# Designing an antibody Fv against a DUF1902 protein

The target is a DUF1902 domain-containing protein from Planctomycetia.

Target sequence: MAQVDVPAFPCIVHLEVQDGVYRGRVANLAGIEAVASTEREMLGKIVPLFKSAVAEIHQRGDSIPWITPVPEPRSTEIKRFIPVHL

Starting Fv, with heavy (HC) and light (LC) chains each numbered sequentially: VH: EVQLVQSGAEVKKPGASVKVSCKASGYTFDDLATHWVRQAPGQGLEWIGGIIAFFDIIKYRQKFQGRVTMTADTSTSTVYMELSSLRSEDTAVYYCARPDDDEEFTGGPHGMAVWGQGTLVTVSS VL: DVQVTQSPSSLSASVGDRVTITCRSSQSIDNQNGFYTLSWYLHKPGKAPQLLIYETTKRASGVPDRFSGSGSGTDFTLTISSLQPEDFATYYCMQFNGISATFGQGTKVEIK

The two are predicted to dock like this:
């Protein structure tokens, strides 16, 4: 059971495509977003930013300020869930 | 339509290792999680771990930590699960599984919509 | 340790019956943070498992309307409103707690 051994942090991303531009933001932690010409490139920007943010807060010993409850994606958005380990 | 094709059945002796492959047909797979689940005879389903190659995210269930290694080869769209120091209780059908590539999830095991056909691994003296 | 317990372990039912399977987690599943999900799978001997329900209530693509999921907190239910001959299988719930997945022990449904 990894719940007690190694911290894992859900990275929830809401994203949409408009005019060939992929826009994504982390839905469960404030202040993390990215744009790119592909979903893959956009997520490749978001996930390292998310990992760095949660790592910094966790190392300080602070509680991570999760957005609670996590909002539902808009009708034009899809949701991605990435379990991030430090 | 995504399909997962696994390598064939294996027979191993206690103490050996086994490496099972899971090849995805179609487009890129390395930004989607691939999970491994097994079922021993007379037992239920058991999650072993998962990998998202693009993000270098790998997680194993604690009981397998130290004996399992998951890797990916993006050039062949293949994920591997290697289990070492095999015991008779590791006899099981091993499945790879992943989310639907059209769906809203890329990393969690909560929507394992696509499954491989299973690989029987038999460990006997 | 998160434990996931299904009940009953097995049942016998006739075609057309309403079947209810429960899944209980030792830890509350709270969807407010998006960390925890519960899903249901069907598994027949010699075949790969098949996703039925994800996120407690959502039917996977191609899953008939007779399958429904409900619940919150620690208690979850899969309902088959009118059992069909092809529904003979073992059913599993699975909890994901943001870190790892845990399957219930399974419920075998036998068609009488």

Nothing here rests on measurement, as every structure and every effect on binding is a computed prediction.

## The CDR-H3 loop

Problem: HC E104, in CDR-H3, has no lasting contact with the target. What happens when HC E104L trades its charge for a hydrophobic side chain?

Solution: Predicted binding hardly changes, so the starting design stays. Leucine finds no stable partner either, which suggests that neither side chain contributes much in this pose.

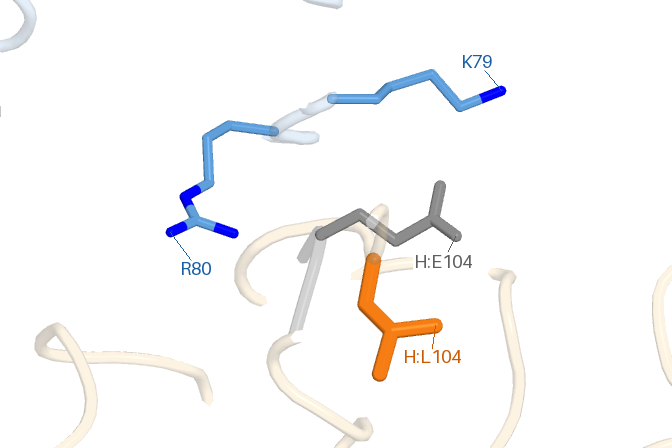
HC E104L near target K79 and R80, with the old side chain in gray, the new one in orange and target residues in blue. Here and below, any dashes link polar atoms that lie close in one sampled model; the text counts only contacts that most of the models share.

Problem: HC P109, in the same loop, also lacks a stable contact. Does HC P109R make a difference?

Solution: It is predicted to strengthen binding greatly and is carried forward. The arginine itself has no steady partner, but the pose shifts, and LC I99 exchanges its packing against target A8 for a backbone hydrogen bond to target H85. The benefit seems indirect: removing proline's backbone constraint may let the Fv settle differently.

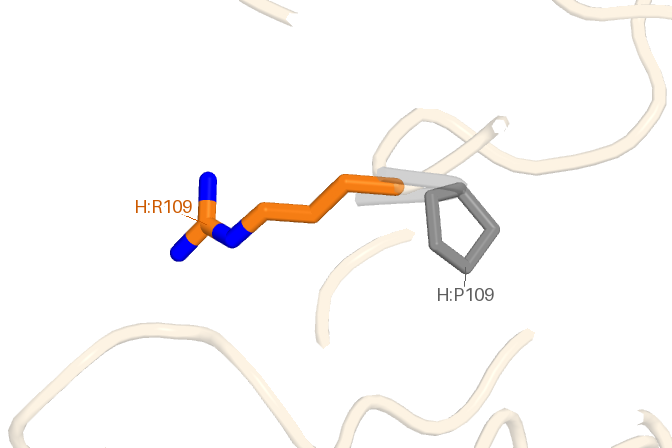
HC P109R, with no target residue close enough to be drawn.

Problem: In the best design so far, HC T106 forms a backbone-to-backbone hydrogen bond with F81, in a target strand. What does removing a methyl group with HC T106S do?

Solution: The variant ranks lower, and threonine stays. Serine only grazes target F81, without the hydrogen bond. Threonine's branched side chain favors an extended backbone, so it may hold this segment in a shape that can pair with the strand.

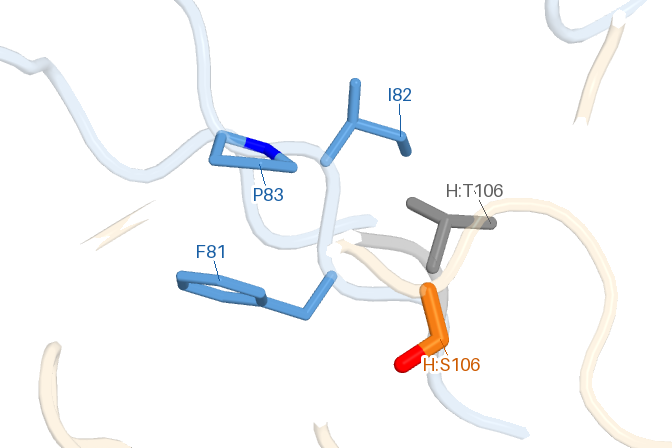
HC T106S beside target F81, I82 and P83.

Problem: HC E104 now also shares a backbone hydrogen bond with target F81. How does the design respond to an aromatic ring here, HC E104Y?

Solution: The modelled interface deteriorates, and the mutation is dropped. Tyrosine brushes target R80 and loses the bond to F81. HC T106 gains packing against target F81, apparently too little to compensate.

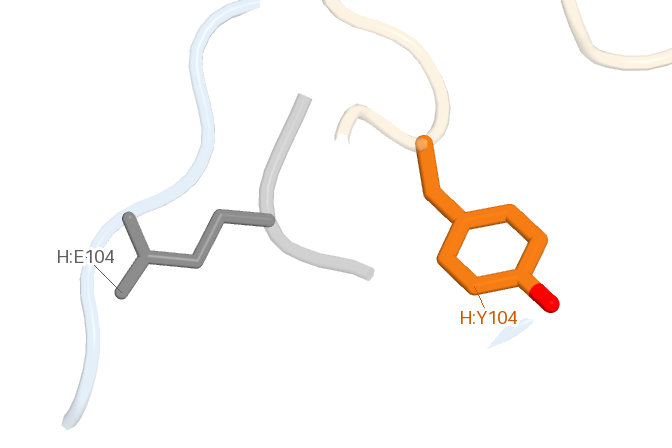
HC E104Y, with the old binder overlaid on the new pose and no target residue near enough to draw.

## CDR-H2 and CDR-L3

Problem: HC F55, in CDR-H2, rests on a hydrophobic patch formed by L43 and V47 of a target helix and I82 of the neighboring strand. What follows from HC F55M, which keeps the side chain nonpolar?

Solution: Binding is predicted to weaken sharply, so phenylalanine remains. Methionine reaches target L43 and I82 but not V47, and HC F54 loses its packing against target G44. A slender, flexible chain probably cannot cover this patch as a broad ring does.

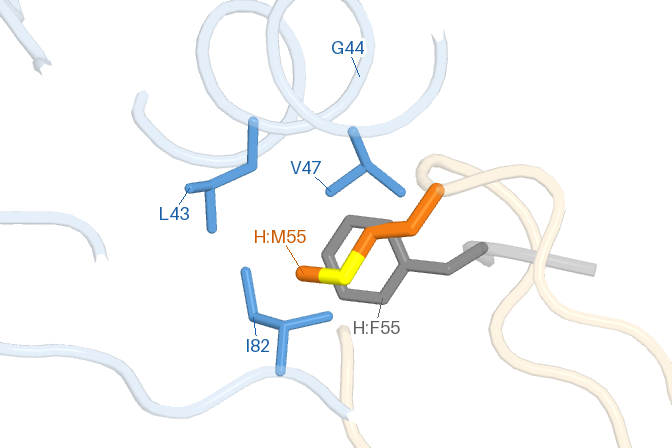
HC F55M among target L43, G44, V47 and I82.

Problem: LC G98, in CDR-L3, lies just within reach of target A8, P83 and H85. What comes of giving it a large side chain with LC G98F?

Solution: This variant ranks lower and is set aside. The ring packs against target A8, F9, P10 and P83, and HC E104 gains packing and a salt bridge with target K79. However, LC I99 loses its backbone hydrogen bond to target H85. The loop shape that glycine permits may be worth more than the added contacts.

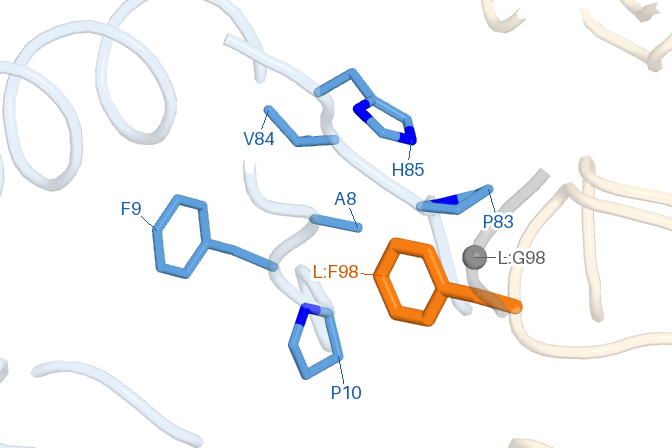
LC G98F with target A8, F9, P10, P83, V84 and H85.

Problem: Next door, LC I99 packs against target H85 as well as bonding to it through the backbone. How does LC I99Y fare?

Solution: The mutation is predicted to impair binding severely and is not kept. Tyrosine spreads over target V6, A8 and H85, but the hydrogen bond disappears. Accommodating the ring probably draws the backbone away from its partner.

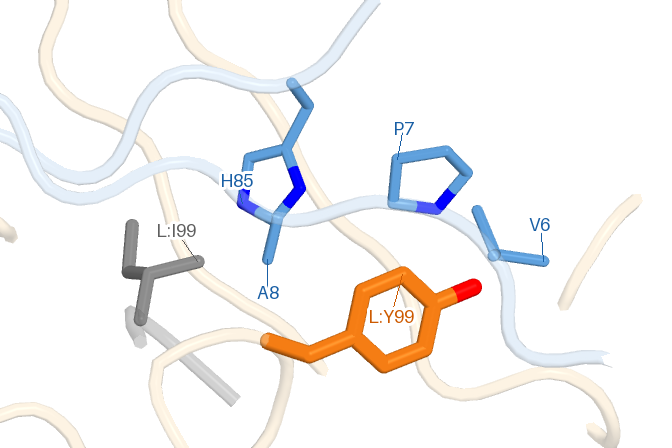
LC I99Y near target V6, P7, A8 and H85, with the old binder overlaid on the new pose.

Problem: LC S100 makes only glancing contact with target H85. Does the larger polar side chain of LC S100H change anything?

Solution: The ranking is about the same, and serine stays. Histidine likewise just skims target H85, so the position seems to have room for bulk without rewarding it.

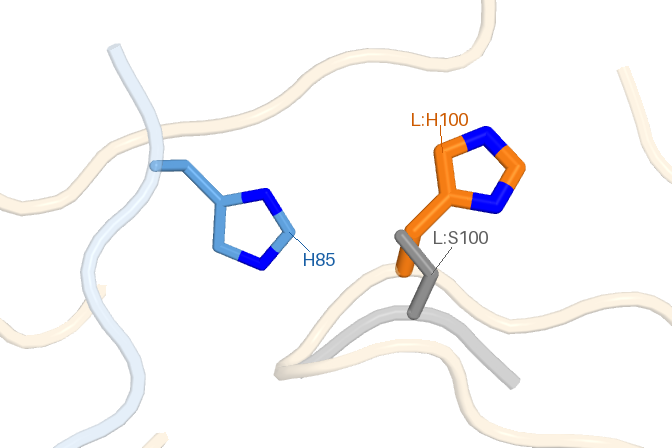
LC S100H beside target H85.

Problem: What if that lightly touching side chain is removed altogether, with LC S100G?

Solution: The modelled interface deteriorates markedly, and glycine is rejected. It has no stable contact, the pose shifts, and LC I99 loses both its packing and its hydrogen bond with target H85. LC N33 picks up target V70, while HC R109 comes close to the like charge of target R80. Since histidine is tolerated, glycine's flexibility is a likelier cause than the missing hydroxyl.

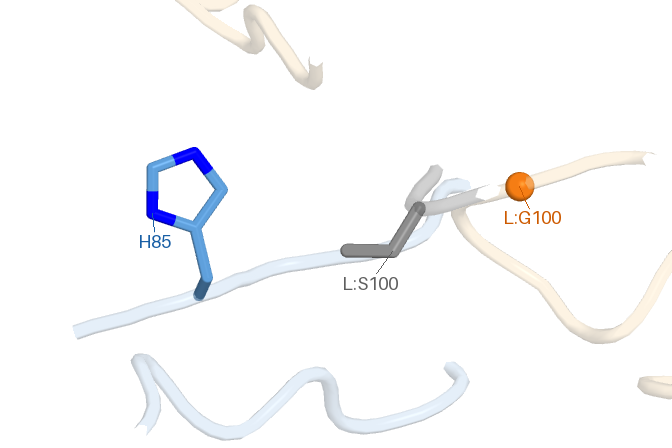
LC S100G beside target H85.

## Heavy-chain loops along the target's strand and helix

Problem: HC E104 has its backbone hydrogen bond to target F81. What is the effect of HC E104D, which keeps the charge on a shorter side chain?

Solution: It is predicted to weaken binding, so glutamate is retained. Aspartate has only faint contact with target K79, R80 and F81, and the bond is gone. Charge alone appears insufficient, perhaps because aspartate is less suited to an extended backbone.

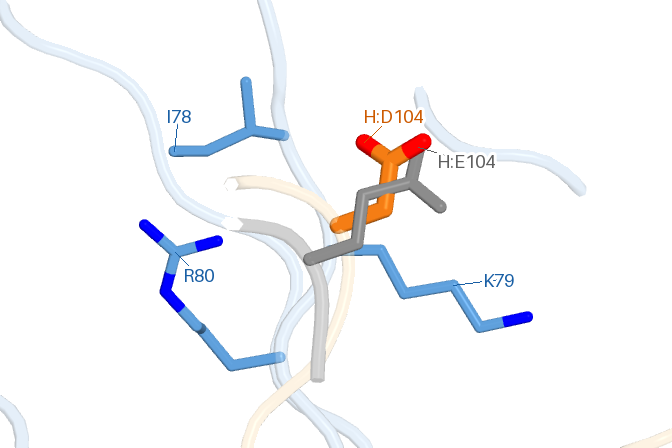
HC E104D near target I78, K79 and R80.

Problem: HC F55 covers target L43, V47 and I82. Where does HC F55G, which deletes the side chain, leave the design?

Solution: It ranks far lower and is discarded. No reliable pose emerges, so its contacts cannot be described. Together with the methionine result, this suggests that the ring anchors the interface.

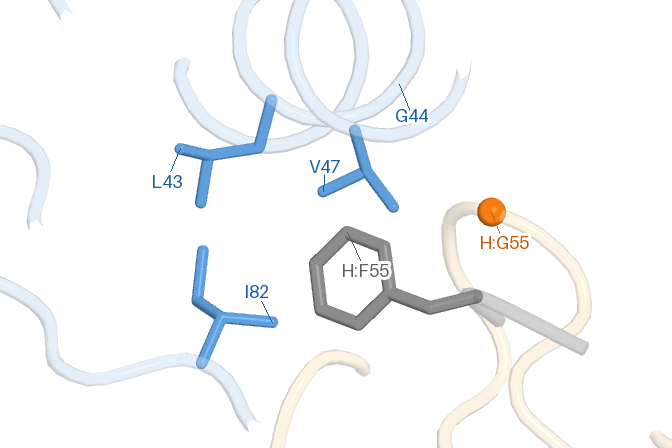
HC F55G with target L43, G44, V47 and I82.

Problem: Proline restricts the backbone. What does HC E104P do where glutamate's backbone pairs with target F81?

Solution: Binding is predicted to weaken, and the mutation is left behind. Proline packs against target R80, HC F105 against target L43 and LC N33 against target V70, yet position 104 no longer bonds to target F81. Proline has no amide hydrogen and little conformational freedom, either of which could disturb the pairing.

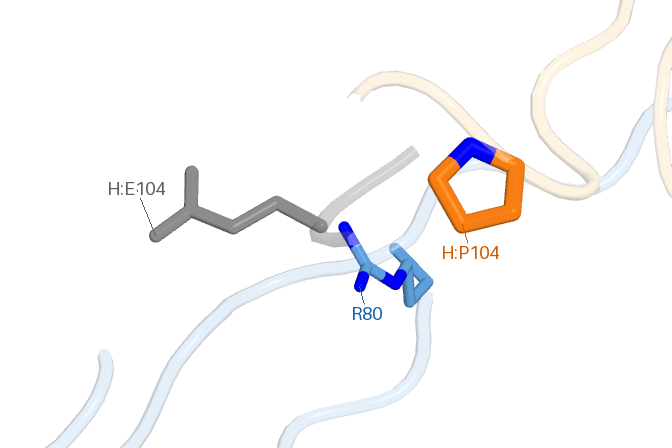
HC E104P beside target R80, with the old binder overlaid on the new pose.

Problem: HC K59, in CDR-H2, lies against target H85. How does the shorter, ring-shaped side chain of HC K59H compare?

Solution: The variant ranks much lower, so lysine stays. Histidine still packs against target H85, but LC I99 loses its backbone hydrogen bond to that residue and returns to target A8. A heavy-chain mutation thus seems able to unsettle a light-chain contact through a partner they share.

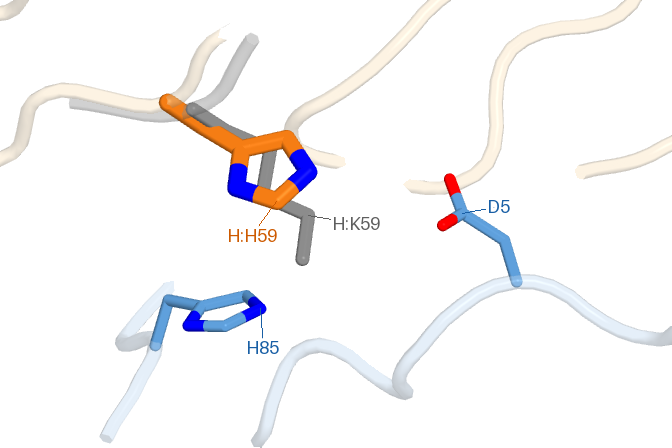
HC K59H with target D5 and H85.

## CDR-L1 around target P10

Problem: LC F35, in CDR-L1, contacts target A8, P10, F81 and P83. What happens when LC F35L replaces its ring with a smaller aliphatic group?

Solution: The modelled interface improves, making this the best design so far, with HC P109R/LC F35L. Leucine keeps target A8, P10 and F81 and gives up P83. It may fit this nonpolar surface with less crowding, although the contacts alone do not explain the gain.

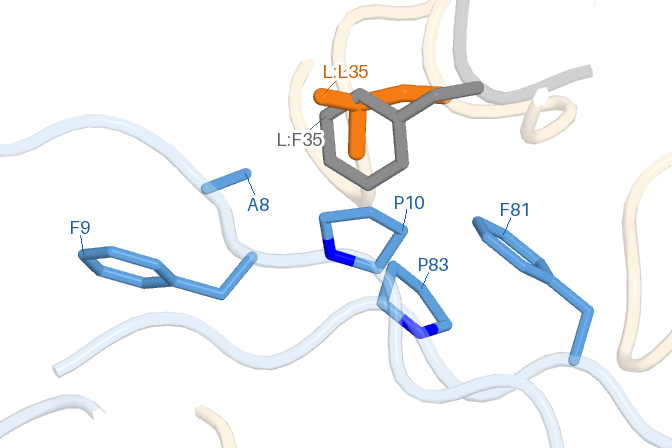
LC F35L among target A8, F9, P10, F81 and P83.

Problem: Nearby, LC N33 sits against target P10. What does a large hydrophobic replacement, LC N33F, bring?

Solution: Predicted binding is essentially unchanged, and asparagine remains. The ring keeps target P10 and extends to I12, N28, W66 and V70. Why this broader footprint earns nothing is unclear from the contacts.

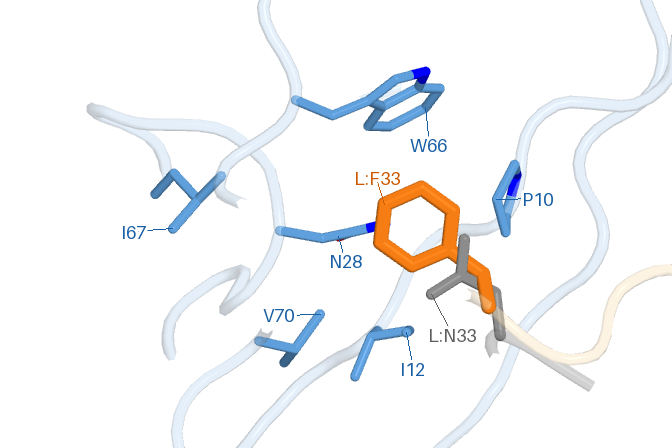
LC N33F with target P10, I12, N28, W66, I67 and V70.

## Around target R40, K79 and R80

Problem: HC D31, in CDR-H1, forms a salt bridge with target R40 in the starting design but scarcely reaches it in the best design so far. What does the extra methylene of HC D31E do?

Solution: It is predicted to improve binding and is carried forward. Glutamate both packs against target R40 and forms a salt bridge with it. The added length probably brings the negative charge within comfortable reach of the arginine.

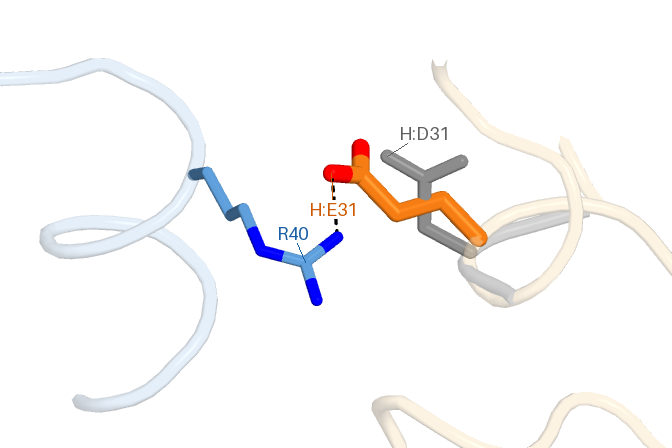
HC D31E beside target R40.

Problem: HC F54, in CDR-H2, lies on the target helix at R40 and G44. How does the larger ring system of HC F54W perform?

Solution: The variant ranks about level with the best design so far and is not adopted. Tryptophan keeps the packing and adds a hydrogen bond to the backbone of target R40. Elsewhere, HC K59 gains packing with target H85, and HC E104 with target K79. Either aromatic seems adequate for the flat surface that glycine leaves on the helix.

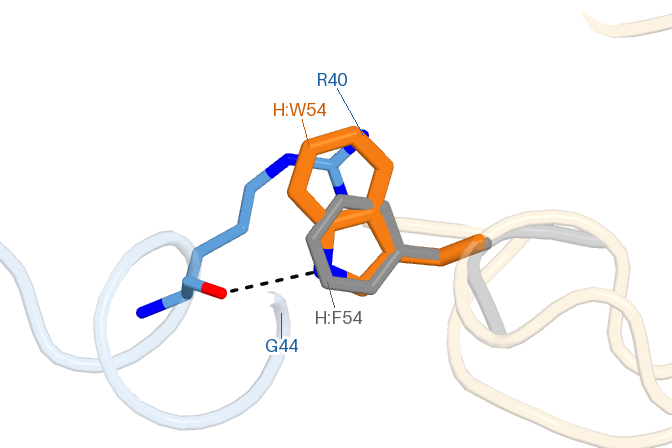
HC F54W against target R40 and G44.

Problem: In the best design so far, HC E104 only brushes target K79 and R80. What does HC E104F do in this setting?

Solution: The mutation is predicted to impair binding, and glutamate stays. Phenylalanine finds no stable contact. Glutamate may suit the loop's shape and its basic surroundings in the shifted pose, but such light contacts leave the reason uncertain.

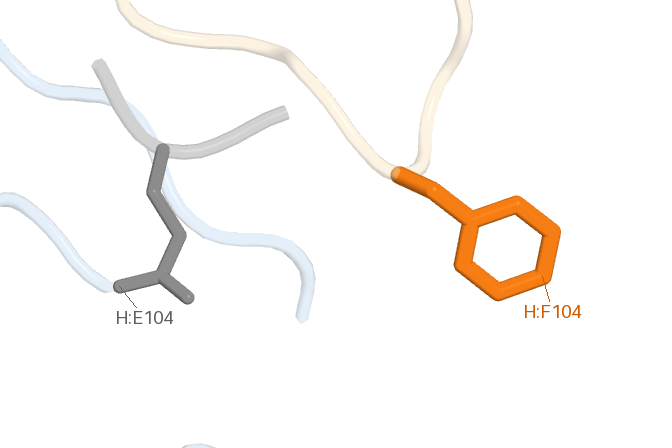
HC E104F, with the old binder overlaid on the new pose and no target residue close enough to show.

## The interface as a whole

The best design overall carries HC D31E/P109R and LC F35L. It ranks far higher than the start, and its interface is predicted with confidence.

Final sequence: VH: EVQLVQSGAEVKKPGASVKVSCKASGYTFDELATHWVRQAPGQGLEWIGGIIAFFDIIKYRQKFQGRVTMTADTSTSTVYMELSSLRSEDTAVYYCARPDDDEEFTGGRHGMAVWGQGTLVTVSS VL: DVQVTQSPSSLSASVGDRVTITCRSSQSIDNQNGLYTLSWYLHKPGKAPQLLIYETTKRASGVPDRFSGSGSGTDFTLTISSLQPEDFATYYCMQFNGISATFGQGTKVEIK

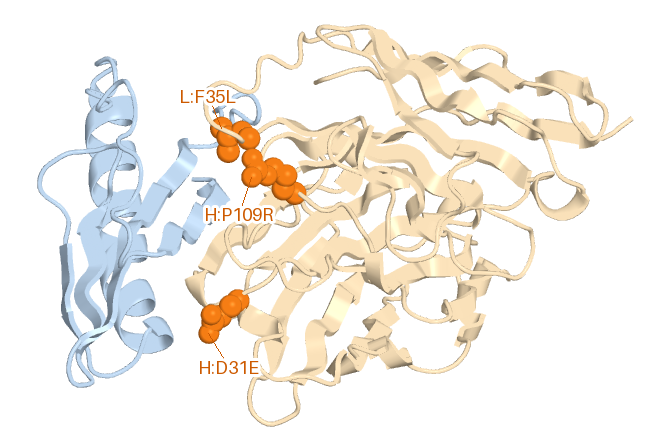
The final complex, with the target in pale blue, the binder in pale orange and side chains that differ from the start as orange spheres.

On the target helix, the predictions favor acidic and aromatic side chains. HC D30 and E31 form salt bridges with target R40, with the longer glutamate preferred at 31. HC F55 covers target L43, V47 and the adjoining I82, where methionine and glycine are poor substitutes, while HC 54 accepts phenylalanine or tryptophan. HC D56 adds a backbone hydrogen bond to target K51.

Along the target's C-terminal stretch, they favor preserving backbone hydrogen bonds, from HC T106 to target F81 and from LC I99 to target H85. Both binder residues are beta-branched, and HC I52 and I57 supply hydrophobic packing over target P83 to H85. Around target A8, P10 and F81, leucine is preferred to phenylalanine at LC 35. Arginine is strongly preferred to proline at HC 109, apparently for its effect on the pose.

With that arginine present, the predictions favor keeping HC E104 and K59, and avoiding aromatic bulk at LC 98 and 99 or glycine at LC 100. Every variant that gives up the hydrogen bond between LC I99 and target H85 ranks lower, even when it gains packing elsewhere.